A binder for this site had to cover a largely hydrophobic helical surface while accommodating the polar and charged groups around it. The target was the antitoxin Xre/MbcA/ParS-like toxin-binding domain-containing protein from Pseudomonadota, and the binder was a 63-residue minibinder. All structures were computed, and each mutation's effect was inferred from those models rather than measured.

Target sequence: MYSDKSAGQVDRSRIGKMLITLFDHWKLSTIEQLSLLGLSKDNRAALSKYRNGQPLANDRDKLERAGILLGIHKSLRLLFPYNRDMTYAWMSQPNKAFDGQSPVELIDRQGMIGMYMVRAYLDVQRGR

Starting binder: MENFFEKLQKLVKLAKEFRRGKAKSEKDVRIKLYKEFPGYDPRTFKFLLSIFLLFLSYFRRRR

The two are predicted to dock like this:
Amino acid sequence: MYSDKSAGQVDRSRIGKMLITLFDHWKLSTIEQLSLLGLSKDNRAALSKYRNGQPLANDRDKLERAGILLGIHKSLRLLFPYNRDMTYAWMSQPNKAFDGQSPVELIDRQGMIGMYMVRAYLDVQRGR
Amino acid sequence: MENFFEKLQKLVKLAKEFRRGKAKSEKDVRIKLYKEFPGYDPRTFKFLLSIFLLFLSYFRRRR
């Protein structure tokens, strides 16, 4: 639950580094990483600061994005328990359920709504 | 019937329209959604409702 104020600066620093590590596994470009964090394409400095341990900003948008992205990874590990390559590749794979867009492309084009759509898709795949 | 992506896009459109409406109850939301998605089984309808409410909450926060 990412709206919990008891999550301190240390926790948000850990979350930030987890996201950066995940983006590296997903092989996202810098522009794609900025897009998934809801940052301007010109704000490479903010991304660098997260790599250096700056806490994820304590605002609803960043915390909600972080929760969804980490949840996507968890869902993919559950769906592909014996296929690590697919767990990391899925976010960039064209998907018929998204009209041929990859999950990253959908999020880039639709922002937070795209995040909710990817989450909804994975919820269906998990039988929720 | 509509594919999954088309369903999601329709829910987004409905949530934007319903955001501006005066109906505030979950019952009003269910009635609207049932008219837009007739004939779905209860589990599918419950899922669509949950996604609709998520979109609606987002749009109301951004007013």

From the binder's first helix, Phe4, Phe5 and Leu8 lay against target residues including Phe98, Met117 and Tyr121. From its third helix, Phe47, Ile51, Phe55, Tyr58 and Phe59 covered the target helix between Met112 and Val124, while Arg61 formed a salt bridge with target Glu64. Each variant was compared with the working design, the best one up to that point.

The first variant carried Leu54Lys, in the third helix, where leucine only grazed target Tyr116 and Arg119. In terms of binding, the mutation presumably made the binder far superior, and it entered the working design. Lys54 packed against Tyr116, and binder Phe5 gained contact with target Ala97, although binder Arg61 lost its hydrogen bond to Tyr116. Lysine plausibly suited this edge because its methylenes could lie along the ring while its charge stayed in water.

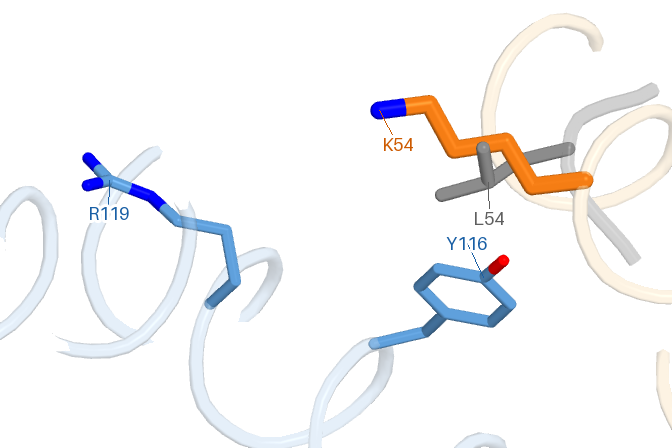
Leu54Lys beside target Tyr116 and Arg119, with the old side chain in gray, the new one in orange and target residues in blue. Each close-up shows one of several predicted models, with close polar atoms joined by dashes; some don't hold up in repeat predictions, and the text doesn't count them.

Next came Asn3Gly and Gln9Met. Loop residue Asn3 had no lasting target contact, and Gln9, in the first helix, brushed target Asp99. I'd call the pair a predicted winner, and both were kept. Gly3 remained off the interface, but Met9 rested on target Met117. Binder Phe4 traded target Val124 for Phe98, and Phe5 exchanged packing on Ala97 for a backbone hydrogen bond. Added nonpolar contact may have helped, though neither mutation was tested alone.

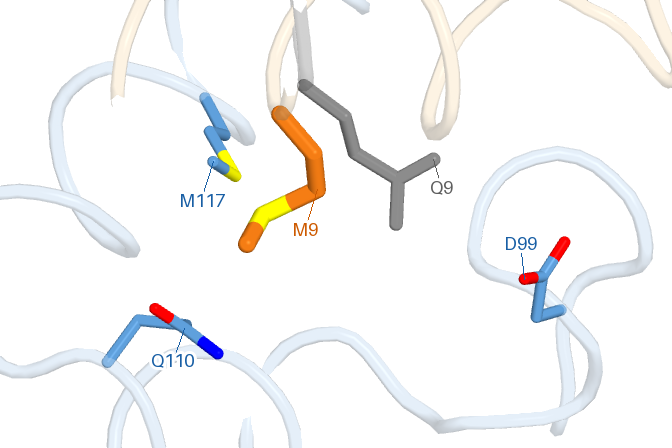
Gln9Met with target Asp99, Gln110 and Met117.

Phe47Tyr added a hydroxyl to a ring that lay against target Ala120, Asp123 and Val124. Of the two, the better predicted binder was the working design, so Phe47 stayed. Tyrosine had preserved the packing and added hydrogen bonds to Asp123 and the Ala120 backbone, so the contacts alone did not explain the loss. Perhaps those bonds failed to repay the cost of removing water from the polar groups.

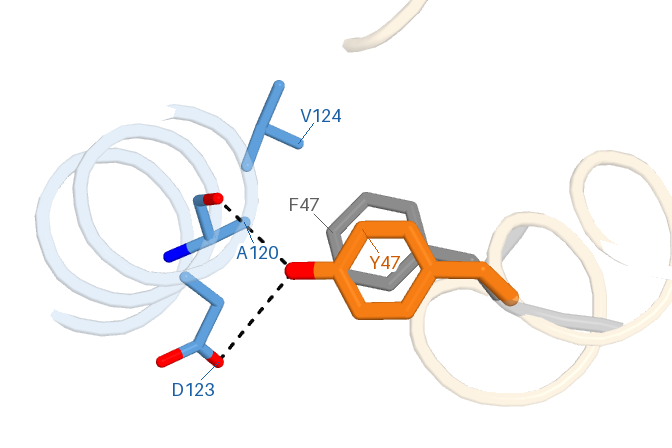
Phe47Tyr with target Ala120, Asp123 and Val124.

Phe5Leu and Val12Lys then altered the first helix. Phe5 had packed on target Phe98, Asp99, Leu106 and Met117 besides its backbone bond to Ala97, while Val12 scarcely reached Ile113 and Met117. The computed outcome was an improvement, and both were carried forward. Leu5 retained all but the Leu106 contact, and Lys12 lay against Ile113 and hydrogen-bonded to target Gln110. Lysine's reach and polar tip may have suited that boundary, but the credit belonged to the pair.

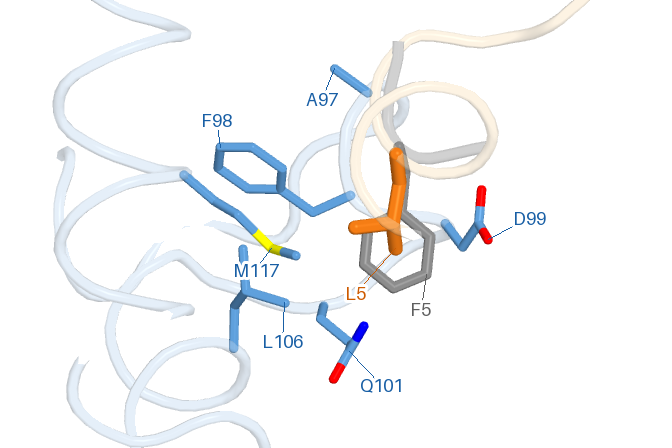
Phe5Leu with target Ala97, Phe98, Asp99, Leu106 and Met117.

Another variant combined Leu5Gly with Lys54Asp, replacing the leucine on target Phe98, Asp99 and Met117 and the lysine on Tyr116. Predicted binding deteriorated sharply, and the variant was dropped. The model could not place it reliably on the target. Glycine offers no side chain, aspartate has little hydrocarbon to lay on a ring, and both are poor helix formers, so either could have been responsible.

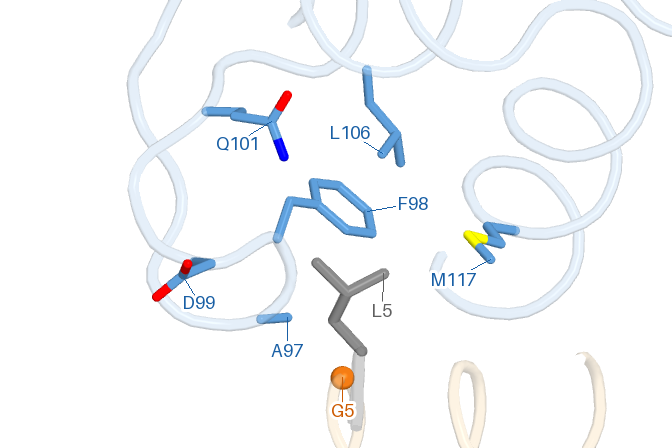
Leu5Gly with target Ala97, Phe98, Asp99, Leu106 and Met117.

Leu5Arg and Phe47Val changed the same leucine, together with the ring on target Ala120, Asp123 and Val124. What followed in the model was severe impairment, and neither was kept. No dependable binding arrangement emerged. Arginine may have brought charge into a mostly nonpolar recess, and valine may have been too short to stand in for the ring.

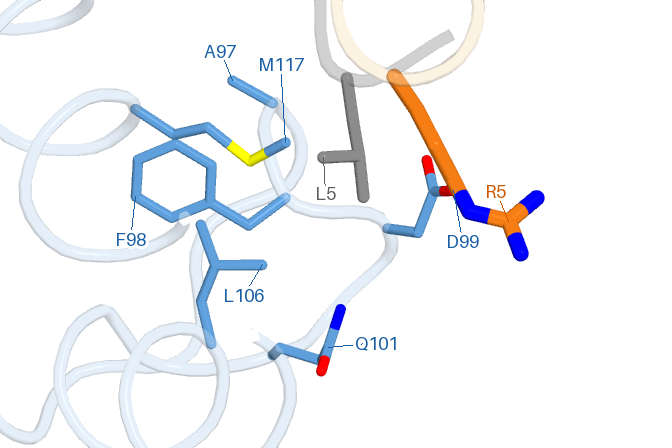
Leu5Arg, laid onto the earlier design's pose, with target Phe98, Asp99, Leu106 and Met117.

Phe55Leu and Tyr58Phe trimmed neighboring aromatics in the third helix. Both had touched target Ile113 and Tyr116, with Phe55 also reaching Met117 and Tyr58 reaching Met112. The pair presumably made the binder far inferior to the working design and was discarded. Phe58 kept the tyrosine's packing partners, but Leu55 held only Ile113, and binder Lys54 came off Tyr116. This pointed toward lost coverage at position 55, without excluding a role for the missing hydroxyl.

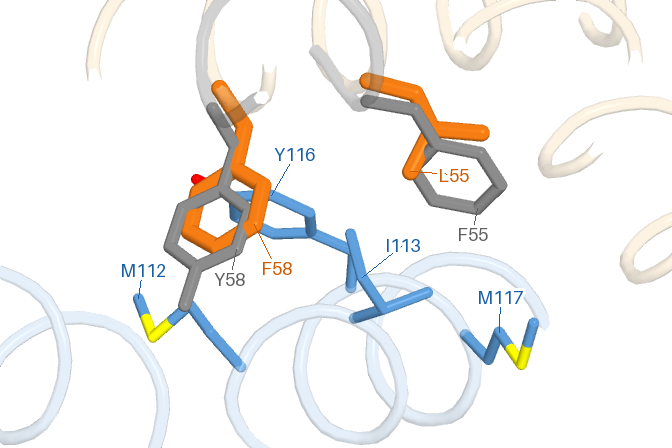
Tyr58Phe and Phe55Leu with target Met112, Ile113, Tyr116 and Met117.

Lys12Met, Phe47Ile, Phe59Val and Arg61Lys arrived together. On the target, Lys12 had engaged Gln110 and Ile113, Phe47 the patch around Ala120, and Phe59 Ile113. Arg61 had bonded to Glu64 and Tyr116 while lying against the like-charged Arg60. I'd call this set a heavy loser in the prediction, and it was set aside.

The binder shifted, making some new contacts but losing its backbone bond to target Ala97. Met12 touched Ile113 and Tyr116 without bonding to Gln110, Ile47 missed Ala120, and Val59 had no stable partner. Lys61 stayed beside Arg60 with neither of arginine's bonds, possibly leaving repulsion uncompensated. No single cause could be separated.

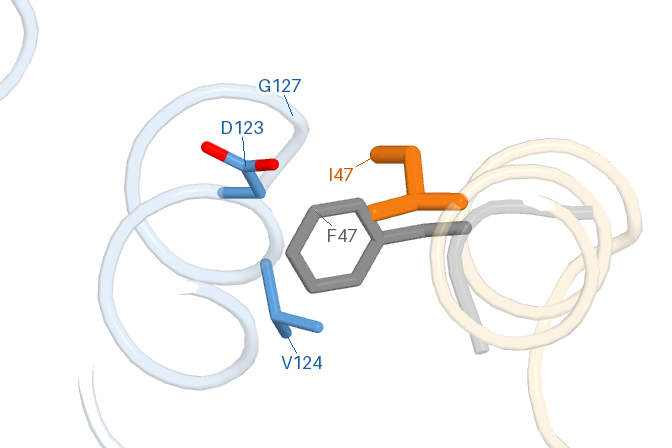
Phe47Ile, with the old binder laid onto the new pose, beside target Asp123, Val124 and Gly127.

The next variant carried Met9Ile, Lys12Asn, Lys54Leu and Tyr58Leu. Met9 by then rested on target Gln110, Lys12 on Gln110 and Ile113, Lys54 on Tyr116, and Tyr58 on Met112, Ile113 and Tyr116. The working design was by far the better predicted binder and remained in place. The variant had no trustworthy modelled position. Shortening side chains on both helices probably removed too much contact, and it also undid the favorable Leu54Lys.

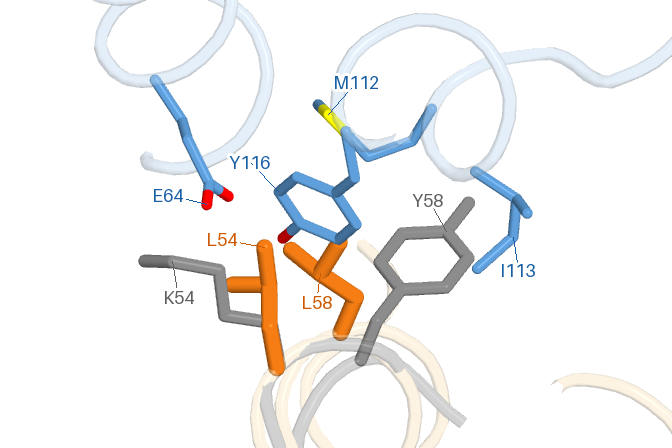
Tyr58Leu and Lys54Leu, laid onto the earlier design's pose, with target Glu64, Met112, Ile113 and Tyr116.

Arg43Glu reversed a charge in the third helix, at a position without persistent target contact. The expected outcome was essentially no change, and Arg43 was retained. Glutamate likewise made no contact, and although binder Phe47 lost touch with target Asp123, this charge seemed too remote to matter much.

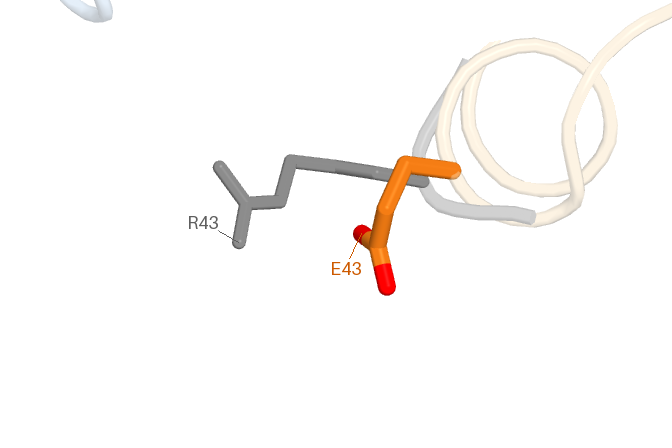
Arg43Glu, with no target residue near enough to be drawn.

Tyr58Arg replaced the ring lying across target Met112, Ile113 and Tyr116. Modelled binding deteriorated greatly, so tyrosine stayed. Arg58 still reached Met112 and Ile113 but not Tyr116. Because this mutation came alone, it showed directly that position 58 mattered, probably because a flexible, charged chain covered this hydrophobic patch less well than a broad ring.

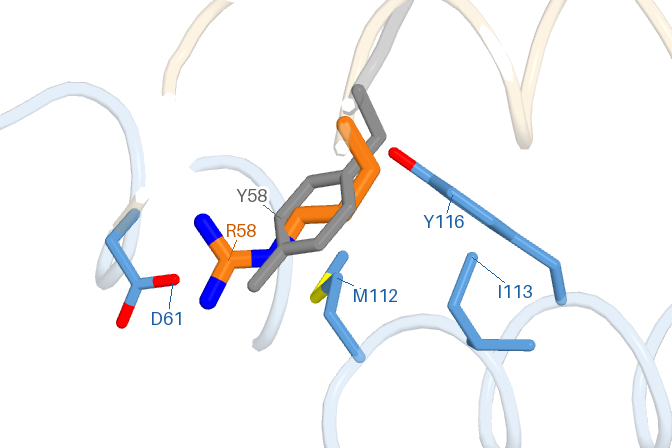
Tyr58Arg with target Asp61, Met112, Ile113 and Tyr116.

Phe4Met and Phe55Trp changed a ring on each contacting helix. Phe4 had sat against target Phe98, Ala120 and Tyr121, and Phe55 against Ile113, Tyr116 and Met117. What followed was a large predicted impairment, and the pair was rejected. The model settled on no convincing complex. Methionine may have missed the aromatic packing, or tryptophan may have been too bulky.

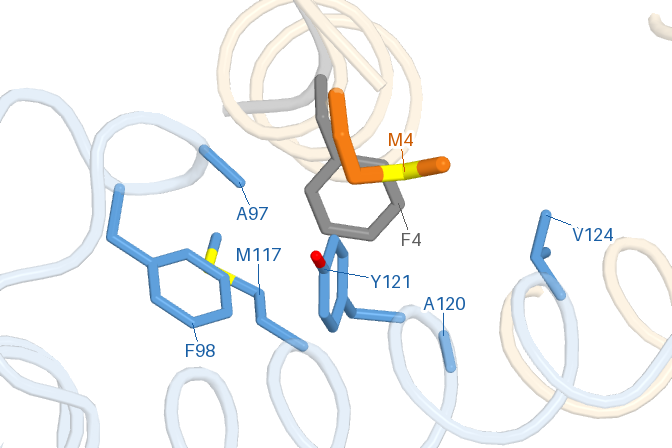
Phe4Met with target Phe98, Met117, Ala120, Tyr121 and Val124.

Leu5Phe, Met9Gln, Lys12Ala and Tyr58His replaced the leucine near target Phe98, both side chains contacting Gln110, and the ring beside Tyr116. Together they presumably made the binder far inferior, and none was adopted. Phe5 regained target Leu106, but Gln9 and Ala12 only skimmed the surface. His58 missed Tyr116, and binder Arg61 lost its bond to that residue. Since Phe5 had served in earlier working designs, the thinner contacts elsewhere seemed the likelier cause.

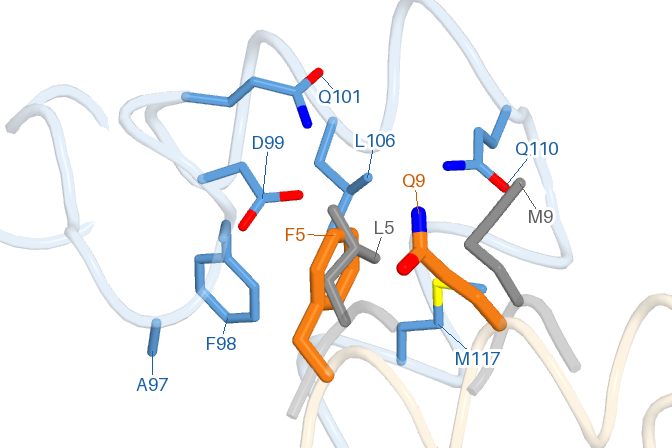
Leu5Phe and Met9Gln with target Phe98, Asp99, Leu106, Gln110 and Met117.

Met1His and Lys22Pro in loops came with Val29Ile in the second helix and Lys46Glu in the third. None of the original residues touched the target consistently. I'd call the combination a computed winner, and it became the working design. The replacements also stayed off the target, and binder Phe47 lost contact with target Asp123, so the contacts did not explain the gain. An effect on the binder's own fold or charge was possible.

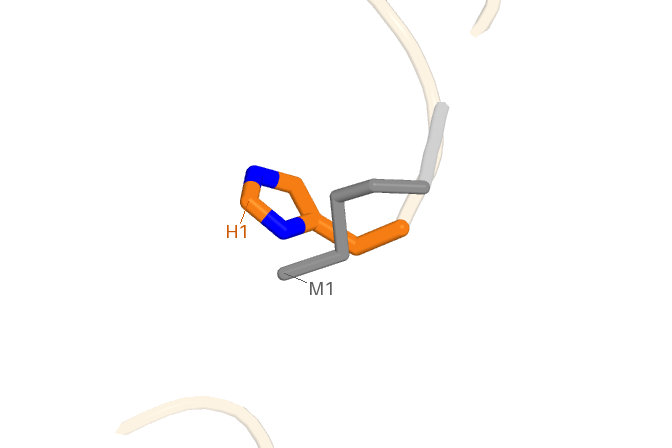
Met1His, with no target residue close enough to be shown.

Leu8Phe and Phe55Leu swapped side chains between the helices, where Leu8 touched target Met117 and Phe55 touched Ile113, Tyr116 and Met117. The better predicted binder, by a wide margin, was the working design, which was kept. Phe8 took up Phe55's former partners, leaving Leu55 only Tyr116. Binder Leu5 lost target Phe98 and Asp99, and Met9 lost Gln110, suggesting that the relocated ring disturbed the first helix's seating.

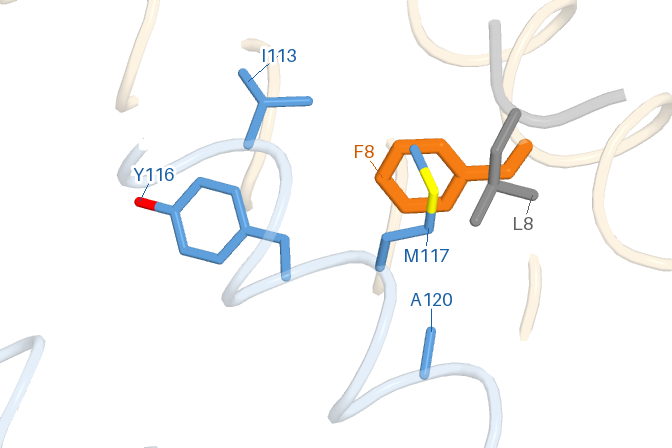
Leu8Phe with target Ile113, Tyr116, Met117 and Ala120.

Phe4Tyr and Ile51Asn added polar groups where Phe4 met target Phe98, Ala120 and Tyr121 and Ile51 met Ala120. The computed outcome was a steep decline, and both were discarded. No reliable placement was found. Burying a hydroxyl or an amide near Ala120 may have been costly, though their separate effects were unknown.

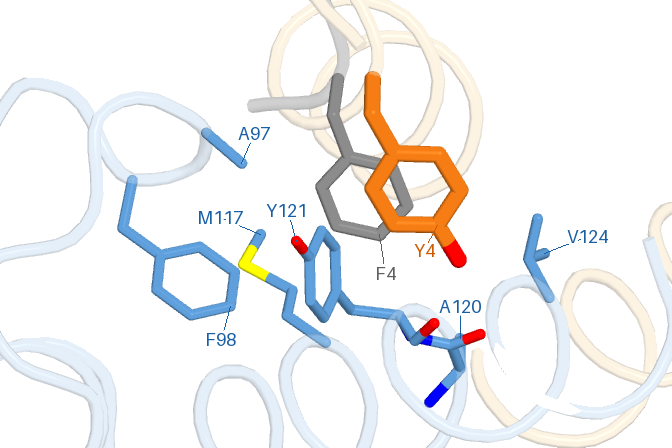
Phe4Tyr with target Phe98, Met117, Ala120, Tyr121 and Val124.

The best design overall carried Met1His, Asn3Gly, Phe5Leu, Gln9Met, Val12Lys, Lys22Pro, Val29Ile, Lys46Glu and Leu54Lys. It was predicted to bind far better than the start, through a confidently modelled interface in which binder Arg61 again hydrogen-bonded to target Tyr116.

Final binder: HEGFLEKLMKLKKLAKEFRRGPAKSEKDIRIKLYKEFPGYDPRTFEFLLSIFLKFLSYFRRRR

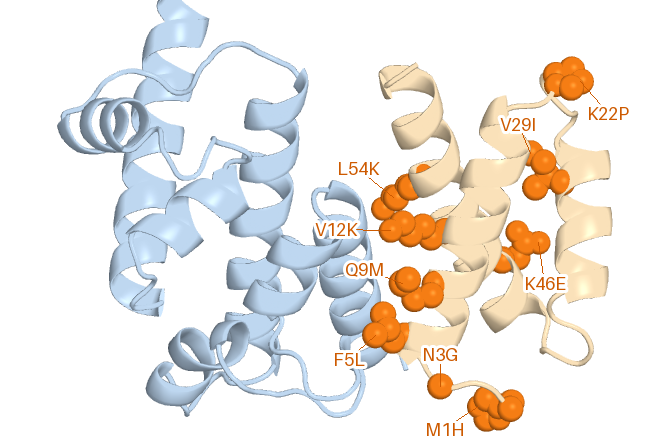
The whole final complex, with the target in pale blue, the binder in pale orange and side chains that differ from the start as orange spheres.

For this target, the predictions favored a close-fitting hydrophobic core. Binder Phe4, Leu5 and Leu8 covered the region of target Phe98, Met117 and Tyr121, with a backbone bond from Leu5 to Ala97. Binder Phe47 and Ile51 supplied nonpolar cover for target Ala120, and the rings of Phe55, Tyr58 and Phe59 covered the patch around target Ile113. At the rim, the models favored long side chains: binder Lys54 along target Tyr116, Met9 and Lys12 at target Gln110, and Arg61 paired with target Glu64.

The clearest things to avoid were a hydroxyl on binder Phe47 and arginine in place of Tyr58. Combined mutations also argued, less specifically, against shrinking, enlarging or adding polarity to core side chains and against shortening those at the rim. Extra hydrogen bonds did not guarantee better predicted binding, and the models generally preferred designs that kept the hydrophobic center covered and left charged groups at its edge.